# Fitting a helical minibinder to a Lachancea protein

A protein surface that mixes greasy side chains with charged and polar ones poses an awkward problem. Covering the greasy parts is favorable, but every polar group buried along the way gives up water and needs a new partner. The site considered here, built mostly from helices and strands of the Lachancea protein LALA0S08e08108g1_1, was such a surface.

The target sequence, possibly one domain of the protein: MPQNMLSQDPTTVLKTQSSTVLYRNIETGLKIAQSVDCNAFIRDKIVPTVIADREIAIEKCHVRYATKNTKTEEYVSELTEQLRQGKSVVLFAYGPHIQRGVTILELVKTRWDAKEPLEQQNTLDRFVNVVPGRNELLDRKLNVPILVSVLEMTTRGK

The starting design, a 63-residue minibinder with two helices: GRKLTKLEKKDMRSFIPNAAKVVKMLEGDLPEVDEESQKDFKKYANGLKNDIRLYKKLRKESQ

In silico complex, binder last:
Amino acid sequence: MPQNMLSQDPTTVLKTQSSTVLYRNIETGLKIAQSVDCNAFIRDKIVPTVIADREIAIEKCHVRYATKNTKTEEYVSELTEQLRQGKSVVLFAYGPHIQRGVTILELVKTRWDAKEPLEQQNTLDRFVNVVPGRNELLDRKLNVPILVSVLEMTTRGK
Amino acid sequence: GRKLTKLEKKDMRSFIPNAAKVVKMLEGDLPEVDEESQKDFKKYANGLKNDIRLYKKLRKESQ
């Protein structure tokens, strides 16, 4: 979990702030710790592919992401209401934020009170975070998981 | 931890199998990533496993 930032030496901090994020071997320009930008990339570049692979119309989707700071009860209420309106819910999270996303989706499913059951489909992808190695001449490629979950009411003979 | 409502106890029953599925997906990717990344994947998987263990304990205590 550590972000390598427990050093109190300002010189060390200045020397170690080089990293870049790859997706499918392509540089994204992202920094892994900047979750707003990383989540925007997932939303704009990854989620559409997941939706298309599952043959879901994008206009029928309600798309959100989770972080460790996401307010669980507000998200549960929002996503449940979208499902009641017939939307497919797409909730995604990456790295350490995945646990919050799973918790939100489980609460939605457990509290679901309509007759139509819910189905969930998960897609696991990854970022590669390239960071300097111990000698700064050798890079490390650290994989960071991305979970994209689709939750929707079961369709019956349409 | 904190006290669980009746609704939260119900939530825990569905959490365990779905979170376990995500753990399996993360662990299934371990052969596809380098050894340094395996540490991070295991860390994320262990976080979920810890949540599963907590939920199982709370479920047993609630009967």
């Amino acid at each position: 979990m550590p972000q390598n930032m427990l050093s109190q030496d300002p010189t060390t901090v200045l020397k170690t702030q080089s990293s870049t994020v790859l997706y499918r071997n392509i540089e994204t320009g992202l920094k892994i710790a900047q979750s707003v930008d990383c989540n925007a990339f997932i939303r704009d570049k990854i989620v559409p592919t997941v939706i298309a692979d599952r043959e879901i119309a994008i206009e029928k989707c309600h798309v959100r992401y989770a972080t460790k700071n996401t307010k669980t009860e507000e998200y549960v209420s929002e996503l449940t209401e979208q499902l009641r309106q017939g939307k497919s819910v797409v909730l995604f999270a990456y790295g350490p934020h995945i646990q919050r996303g799973v918790t939100i989706l489980e609460l939605v499913k457990t509290r679901w009170d309509a007759k139509e059951p819910l189905e969930q489909q998960n897609t696991l992808d990854r970022f590669v975070n390239v960071v300097p190695g111990r000698n700064e001449l050798l890079d490390r490629k650290l994989n960071v998981p991305i979970l994209v979950s689709v939750l929707e009411m079961t369709t019956r003979g349409k | 931890g904190r006290k669980l409502t009746k609704l939260e106890k119900k939530d825990m029953r569905s959490f365990i199998p779905n979170a376990a599925k995500v753990v399996k997906m993360l662990e299934g990717d371990l052969p596809e990533v380098d050894e340094e990344s395996q540490k991070d994947f295991k860390k994320y998987a262990n976080g979920l496993k810890n949540d599963i263990r907590l939920y199982k304990k709370l479920r047993k205590e609630s009967q």

Every structure and binding verdict here came from computation, not from experiment. In each round, a script made one mutation in the template, meaning the best design so far.

Round 1. Glycine 47, in the binder's second helix, was mutated to serine. The starting design had no reliable placement on the target, so the glycine had no assignable partners. The predicted effect was neutral, and the template stayed. Serine usually suits a helix somewhat better than glycine, but the binder's position remained uncertain.

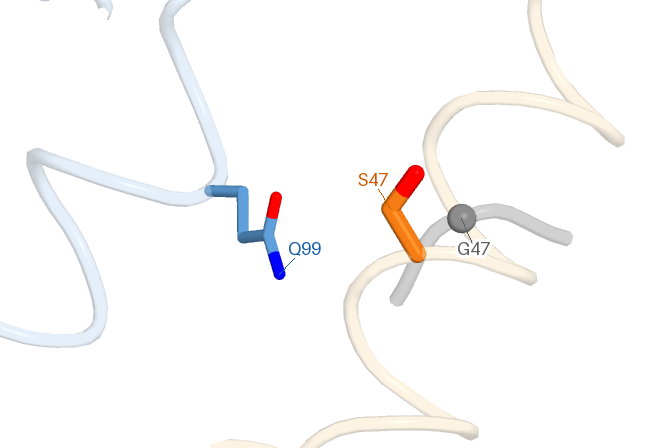
Glycine 47 to serine, with the old residue in gray, the new one in orange and the target's Gln99 in blue. These views use one predicted model apiece and draw its polar contacts as dashes; the text follows the consensus of the predictions, so the two can differ.

Round 2. In the first helix, binder aspartate 29, whose contacts were likewise unknown, was changed to tyrosine. The variant performed about the same in silico and was set aside. Trading a negative charge for an aromatic ring did not produce a trustworthy complex.

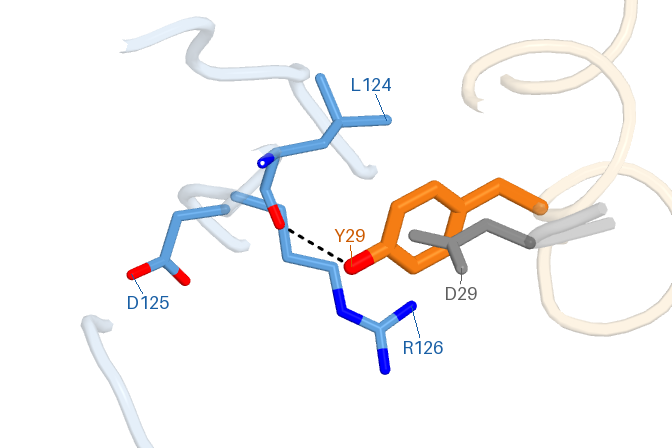
Aspartate 29 to tyrosine, shown with target residues Leu124, Asp125 and Arg126.

Round 3. Phenylalanine 41, in the binder's second helix and without dependable contacts, became isoleucine. This made a poorer predicted binder, and the phenylalanine stayed. There was still no settled interface to explain why, although losing the flat aromatic ring may have mattered.

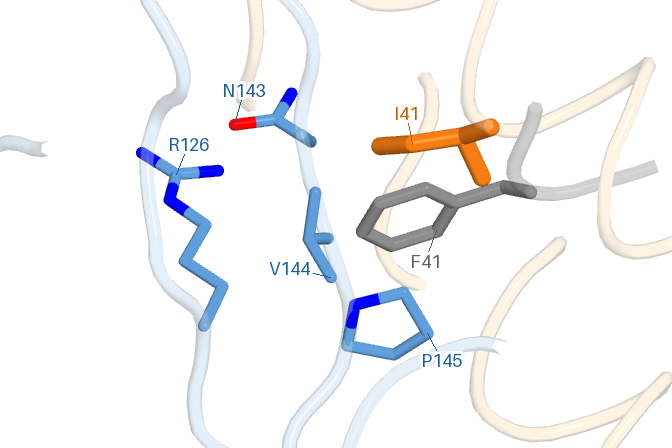
Phenylalanine 41 to isoleucine, shown with the target's Arg126, Asn143, Val144 and Pro145.

Round 4. The mutation was asparagine 18 to tyrosine, at a position in the binder's first helix whose partners could not be assigned. The predicted effect was negative, so the template was unchanged. Placement remained unreliable, leaving it a guess that a bulky ring fitted less well than a small amide able to both donate and accept hydrogen bonds.

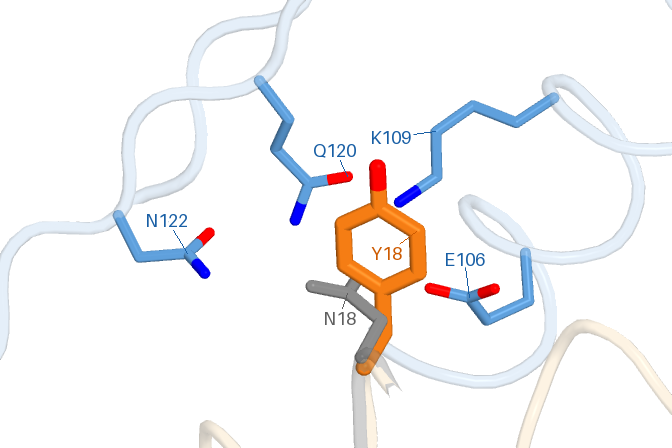
Asparagine 18 to tyrosine, with target residues Glu106, Lys109, Gln120 and Asn122.

Round 5. Binder phenylalanine 41, still without defined contacts, was changed to leucine. The variant underperformed in silico and was dropped. It too lacked a credible docking position. Leucine is comfortable in helices, so its sharing isoleucine's fate suggested that aliphatic bulk was a poor substitute for the ring.

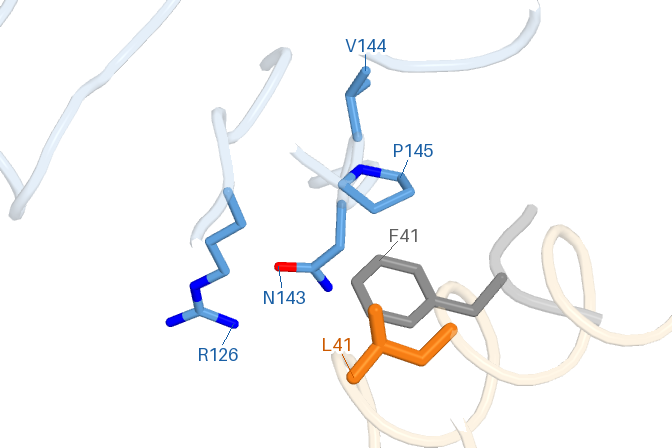
Phenylalanine 41 to leucine, with the target's Arg126, Asn143, Val144 and Pro145.

Round 6. Binder phenylalanine 41, its partners still undefined, was changed to tyrosine. By the model, this design was far more likely to bind, and it became the template. The binder now took up a well-defined position, with Tyr41 resting against Asn143 and Pro145 on a target strand. Tyrosine adds only a hydroxyl, so it plausibly kept a flat face for the proline while offering a tip better suited to polar surroundings. No hydrogen bond from that hydroxyl was identified, however, and the contacts did not fully explain the size of the gain.

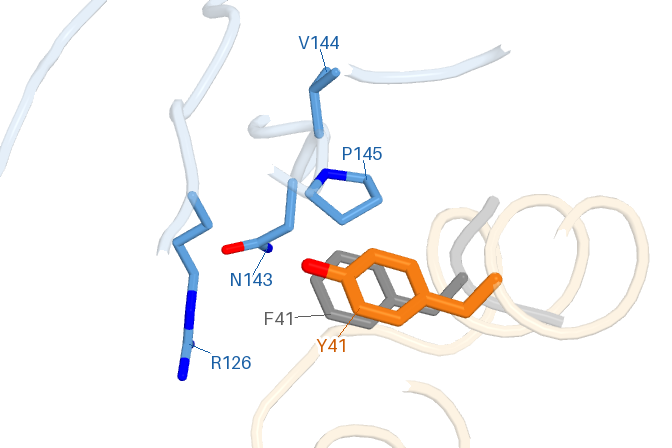
Phenylalanine 41 to tyrosine, with the target's Arg126, Asn143, Val144 and Pro145.

Round 7. Binder tyrosine 41, which lay against the target's Asn143 and Pro145, was mutated to histidine. The modelled interface deteriorated sharply, and the tyrosine was kept. With histidine, the binder could no longer be placed reliably. Its ring is smaller and more polar, which suggested that this position needed both tyrosine's broad carbon face and its hydroxyl.

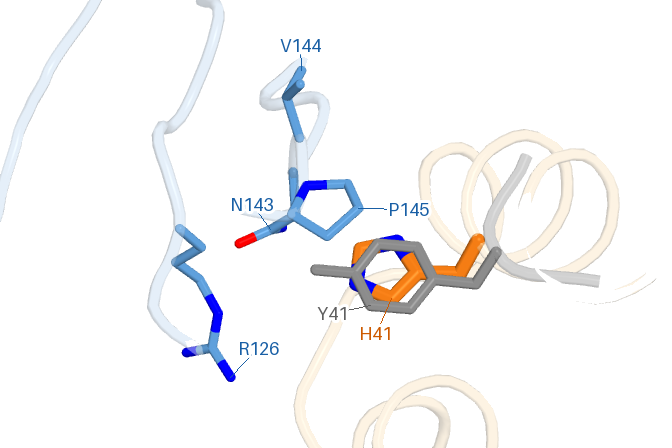
Tyrosine 41 to histidine, alongside target residues Arg126, Asn143, Val144 and Pro145.

Round 8. Lysine 21, in the binder's first helix, had no lasting contact with the target and was changed to glutamate. The predicted effect was positive, and Glu21 joined Tyr41 in the template. The glutamate formed a hydrogen bond to the target's Asn122, as did binder Asn18, while binder Val22 lost touch with target Val102. A carboxylate is a good acceptor for an asparagine amide, and the added polar contacts probably outweighed the lost packing.

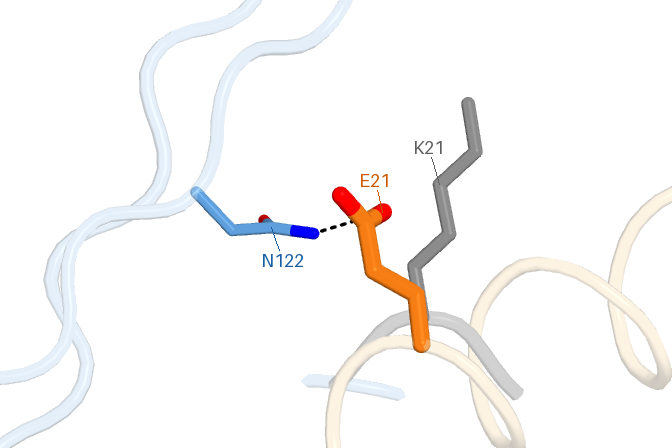
Lysine 21 to glutamate, shown with the target's Asn122.

Round 9. At the binder's N-terminus, glycine 1, which had no regular target partner, became serine. Predicted binding was essentially unchanged, as was the template. The serine found no partner either, as might be expected at a loose chain end.

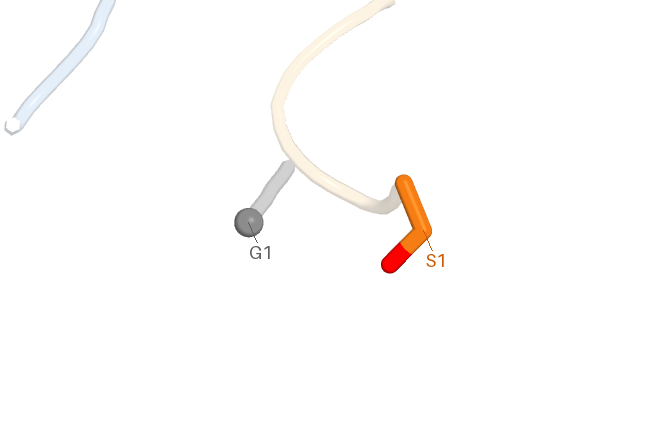
Glycine 1 to serine, with the old binder overlaid on the new pose and no target residue near enough to draw.

Round 10. Aspartate 11, in the binder's first helix, only grazed the target's Thr110 and was mutated to phenylalanine. The modelled interface improved greatly, and the mutation was carried forward. Phe11 settled against Glu106, Leu107 and Thr110 on a target helix. Nearby, binder Leu7 came to rest on Thr110, and binder Lys10 formed hydrogen bonds to the backbone of target Thr110 and Trp112. The ring probably covered the leucine and the carbon-rich parts of its neighbors, while removing a negative charge that sat uneasily near Glu106.

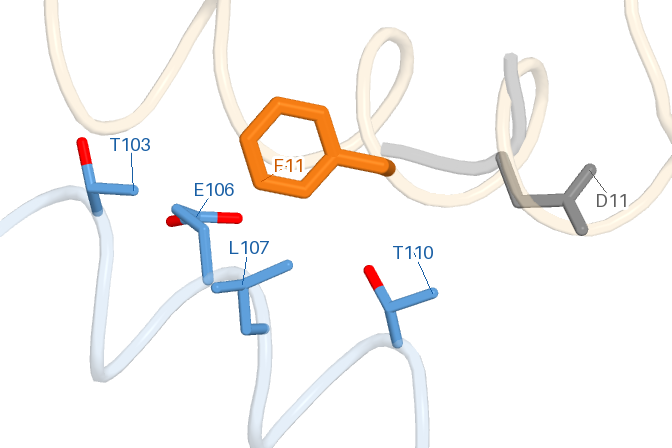
Aspartate 11 to phenylalanine, with target residues Thr103, Glu106, Leu107 and Thr110.

Round 11. Glutamate 36, in the binder's second helix, was changed to asparagine. It had formed a salt bridge with target Arg140 and leaned on Leu142. The variant was about as likely to bind, by the model, and was not adopted. The shorter Asn36 only brushed those residues, but binder Glu32 gained a salt bridge with target Arg126, so one charge pair may have compensated for the other.

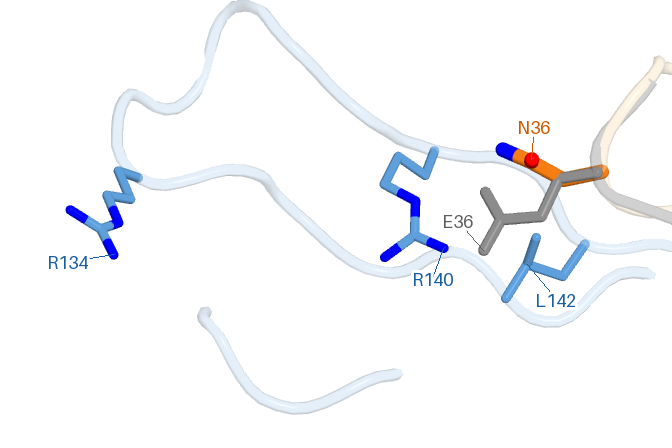
Glutamate 36 to asparagine, with the target's Arg134, Arg140 and Leu142.

Round 12. Leucine 26, which sat in the binder's first helix against target Leu124 and Pro145, became arginine. The result was a far poorer predicted binder, and the leucine stayed. Arg26 still reached the same residues, and binder Asp40 and Tyr44 gained contact with target Leu142 and Val144, respectively. However, target Arg126 lost its salt bridge with binder Asp29 and its packing with Val33, and binder Asp34 lost its hydrogen bond to target Asn143. Putting a positive charge on a hydrophobic patch, close to a target arginine, was the likely cost.

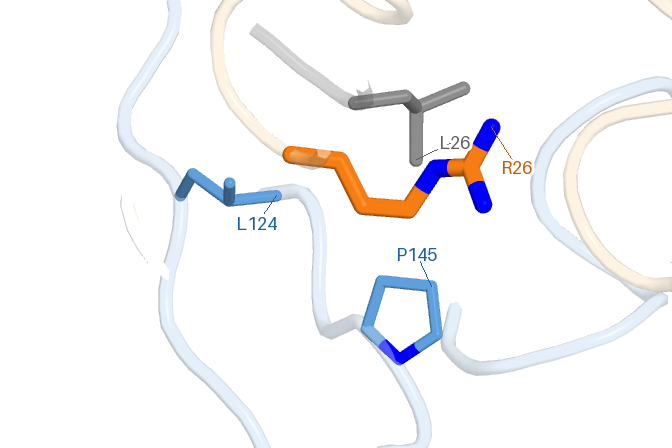
Leucine 26 to arginine, shown with target residues Leu124 and Pro145.

Round 13. At the end of the binder's first helix, glutamate 32, in marginal contact with target Arg126, was changed to tyrosine. The predicted effect was negligible, and the template stood. Tyrosine can stack against arginine, but this one also just skimmed Arg126, perhaps because it lay too near the interface rim.

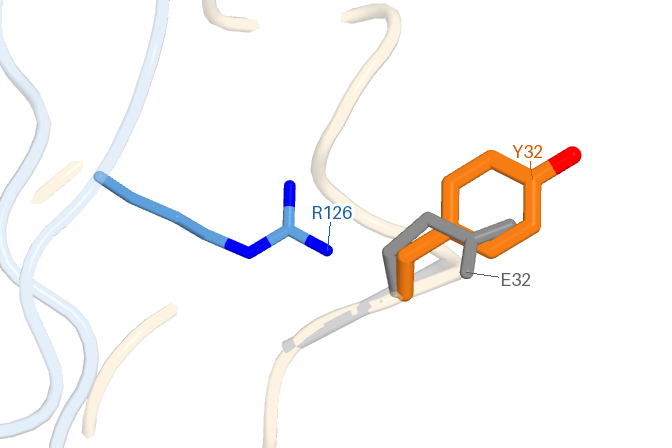
Glutamate 32 to tyrosine, with the target's Arg126.

Round 14. Binder valine 22, a first-helix residue touching target Leu147, was mutated to isoleucine. The two designs were about level in silico, so valine remained. Ile22 kept the Leu147 contact and also reached target Asn122. There seemed to be room for an extra carbon, but little reward for it.

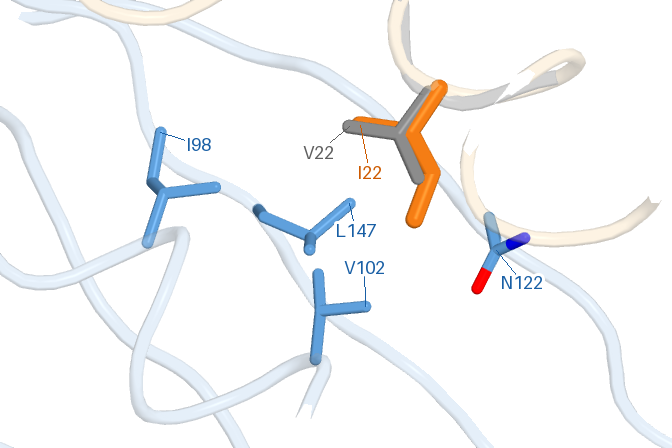
Valine 22 to isoleucine, with target residues Ile98, Val102, Asn122 and Leu147.

Round 15. Binder glycine 47, whose backbone formed a hydrogen bond to target Gln99 in the current template, became asparagine. The modelled interface was neither better nor worse overall, and glycine was retained. Asn47 made only glancing contact with Gln99, suggesting that the backbone bond contributed little or that its loss was offset.

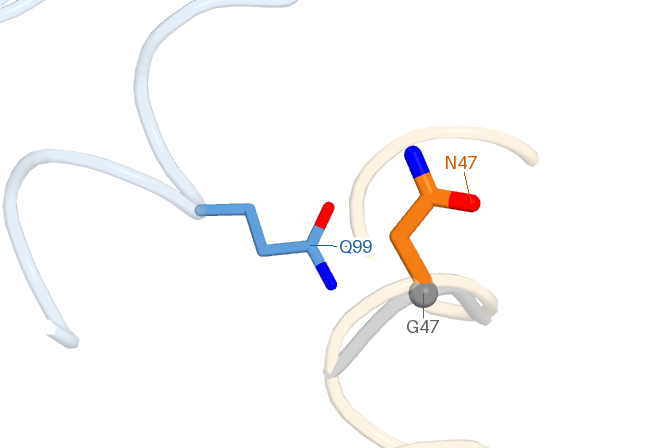
Glycine 47 to asparagine, shown with the target's Gln99.

Round 16. In the loop between the binder's helices, valine 33 was changed to leucine. The valine had rested against target Arg126 and Asn143. Predicted binding held steady, and the mutation was not kept. Leu33 packed against Asn143 alone, while binder Glu32 gained a salt bridge with Arg126 and binder Ser37 gained a hydrogen bond to Asn143. The region appeared to allow alternative arrangements of similar worth.

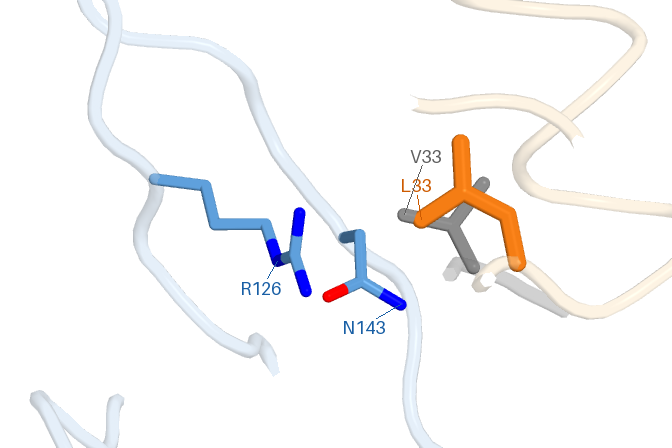
Valine 33 to leucine, with target residues Arg126 and Asn143.

Round 17. Binder phenylalanine 11, which covered the target's Glu106, Leu107 and Thr110, was mutated to glutamate. The variant underperformed in silico by a wide margin and was discarded. Glu11 hardly reached Thr110, binder Leu7 and Lys10 stopped packing there, and Lys10 lost its hydrogen bond to that residue's backbone. A new contact between binder Met12 and target Glu106 did not make up the difference. Like the original aspartate, glutamate probably offered too little nonpolar surface and an unwelcome charge near Glu106.

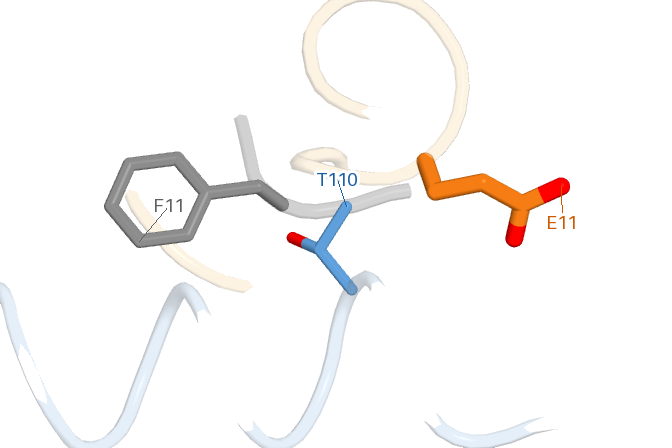
Phenylalanine 11 to glutamate, with the old binder overlaid on the new pose and the target's Thr110 drawn.

The best design overall was the template from round 10, which combined phenylalanine 41 to tyrosine, lysine 21 to glutamate and aspartate 11 to phenylalanine. It was a far better predicted binder than the start, with a confidently modelled interface.

Its sequence: GRKLTKLEKKFMRSFIPNAAEVVKMLEGDLPEVDEESQKDYKKYANGLKNDIRLYKKLRKESQ

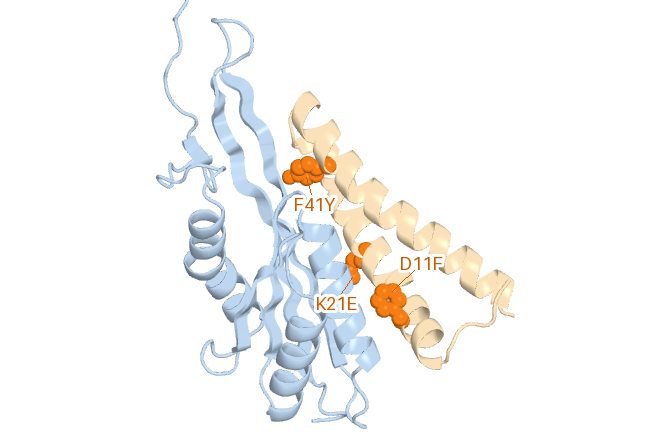
The whole final complex, with the target in pale blue, the binder in pale orange and the side chains that differ from the start as orange spheres.

The predictions favored a binder anchored on both the target's helix and its strands. On the helix, they preferred phenylalanine at binder position 11, over target Glu106, Leu107 and Thr110, supported by binder Leu7 and Lys10. On the strands, they preferred tyrosine at binder position 41, against target Asn143 and Pro145, and leucine at position 26, against target Leu124 and Pro145. Binder Phe15, Met25, Tyr44 and Leu48 added packing, although no mutation tested them.

Between the anchors, the predictions favored polar partners for polar groups. Binder Asn18 formed hydrogen bonds to target Glu106, Gln120 and Asn122, and binder Asp29 paired with target Arg126. Glutamate was preferred to lysine at binder position 21, although its bond to Asn122 was not among the final model's contacts, leaving the reason uncertain. Binder positions 1, 22, 32, 33, 36 and 47 tolerated the substitutions tried without benefiting.

The binder choices to avoid, by the model, were an acid at position 11, arginine at 26, any tested alternative to tyrosine at 41 and, on less certain structural grounds, tyrosine at 18. The predictions favored covering this target's nonpolar patches with uncharged, well-fitted side chains and saving charges for places with a complementary partner.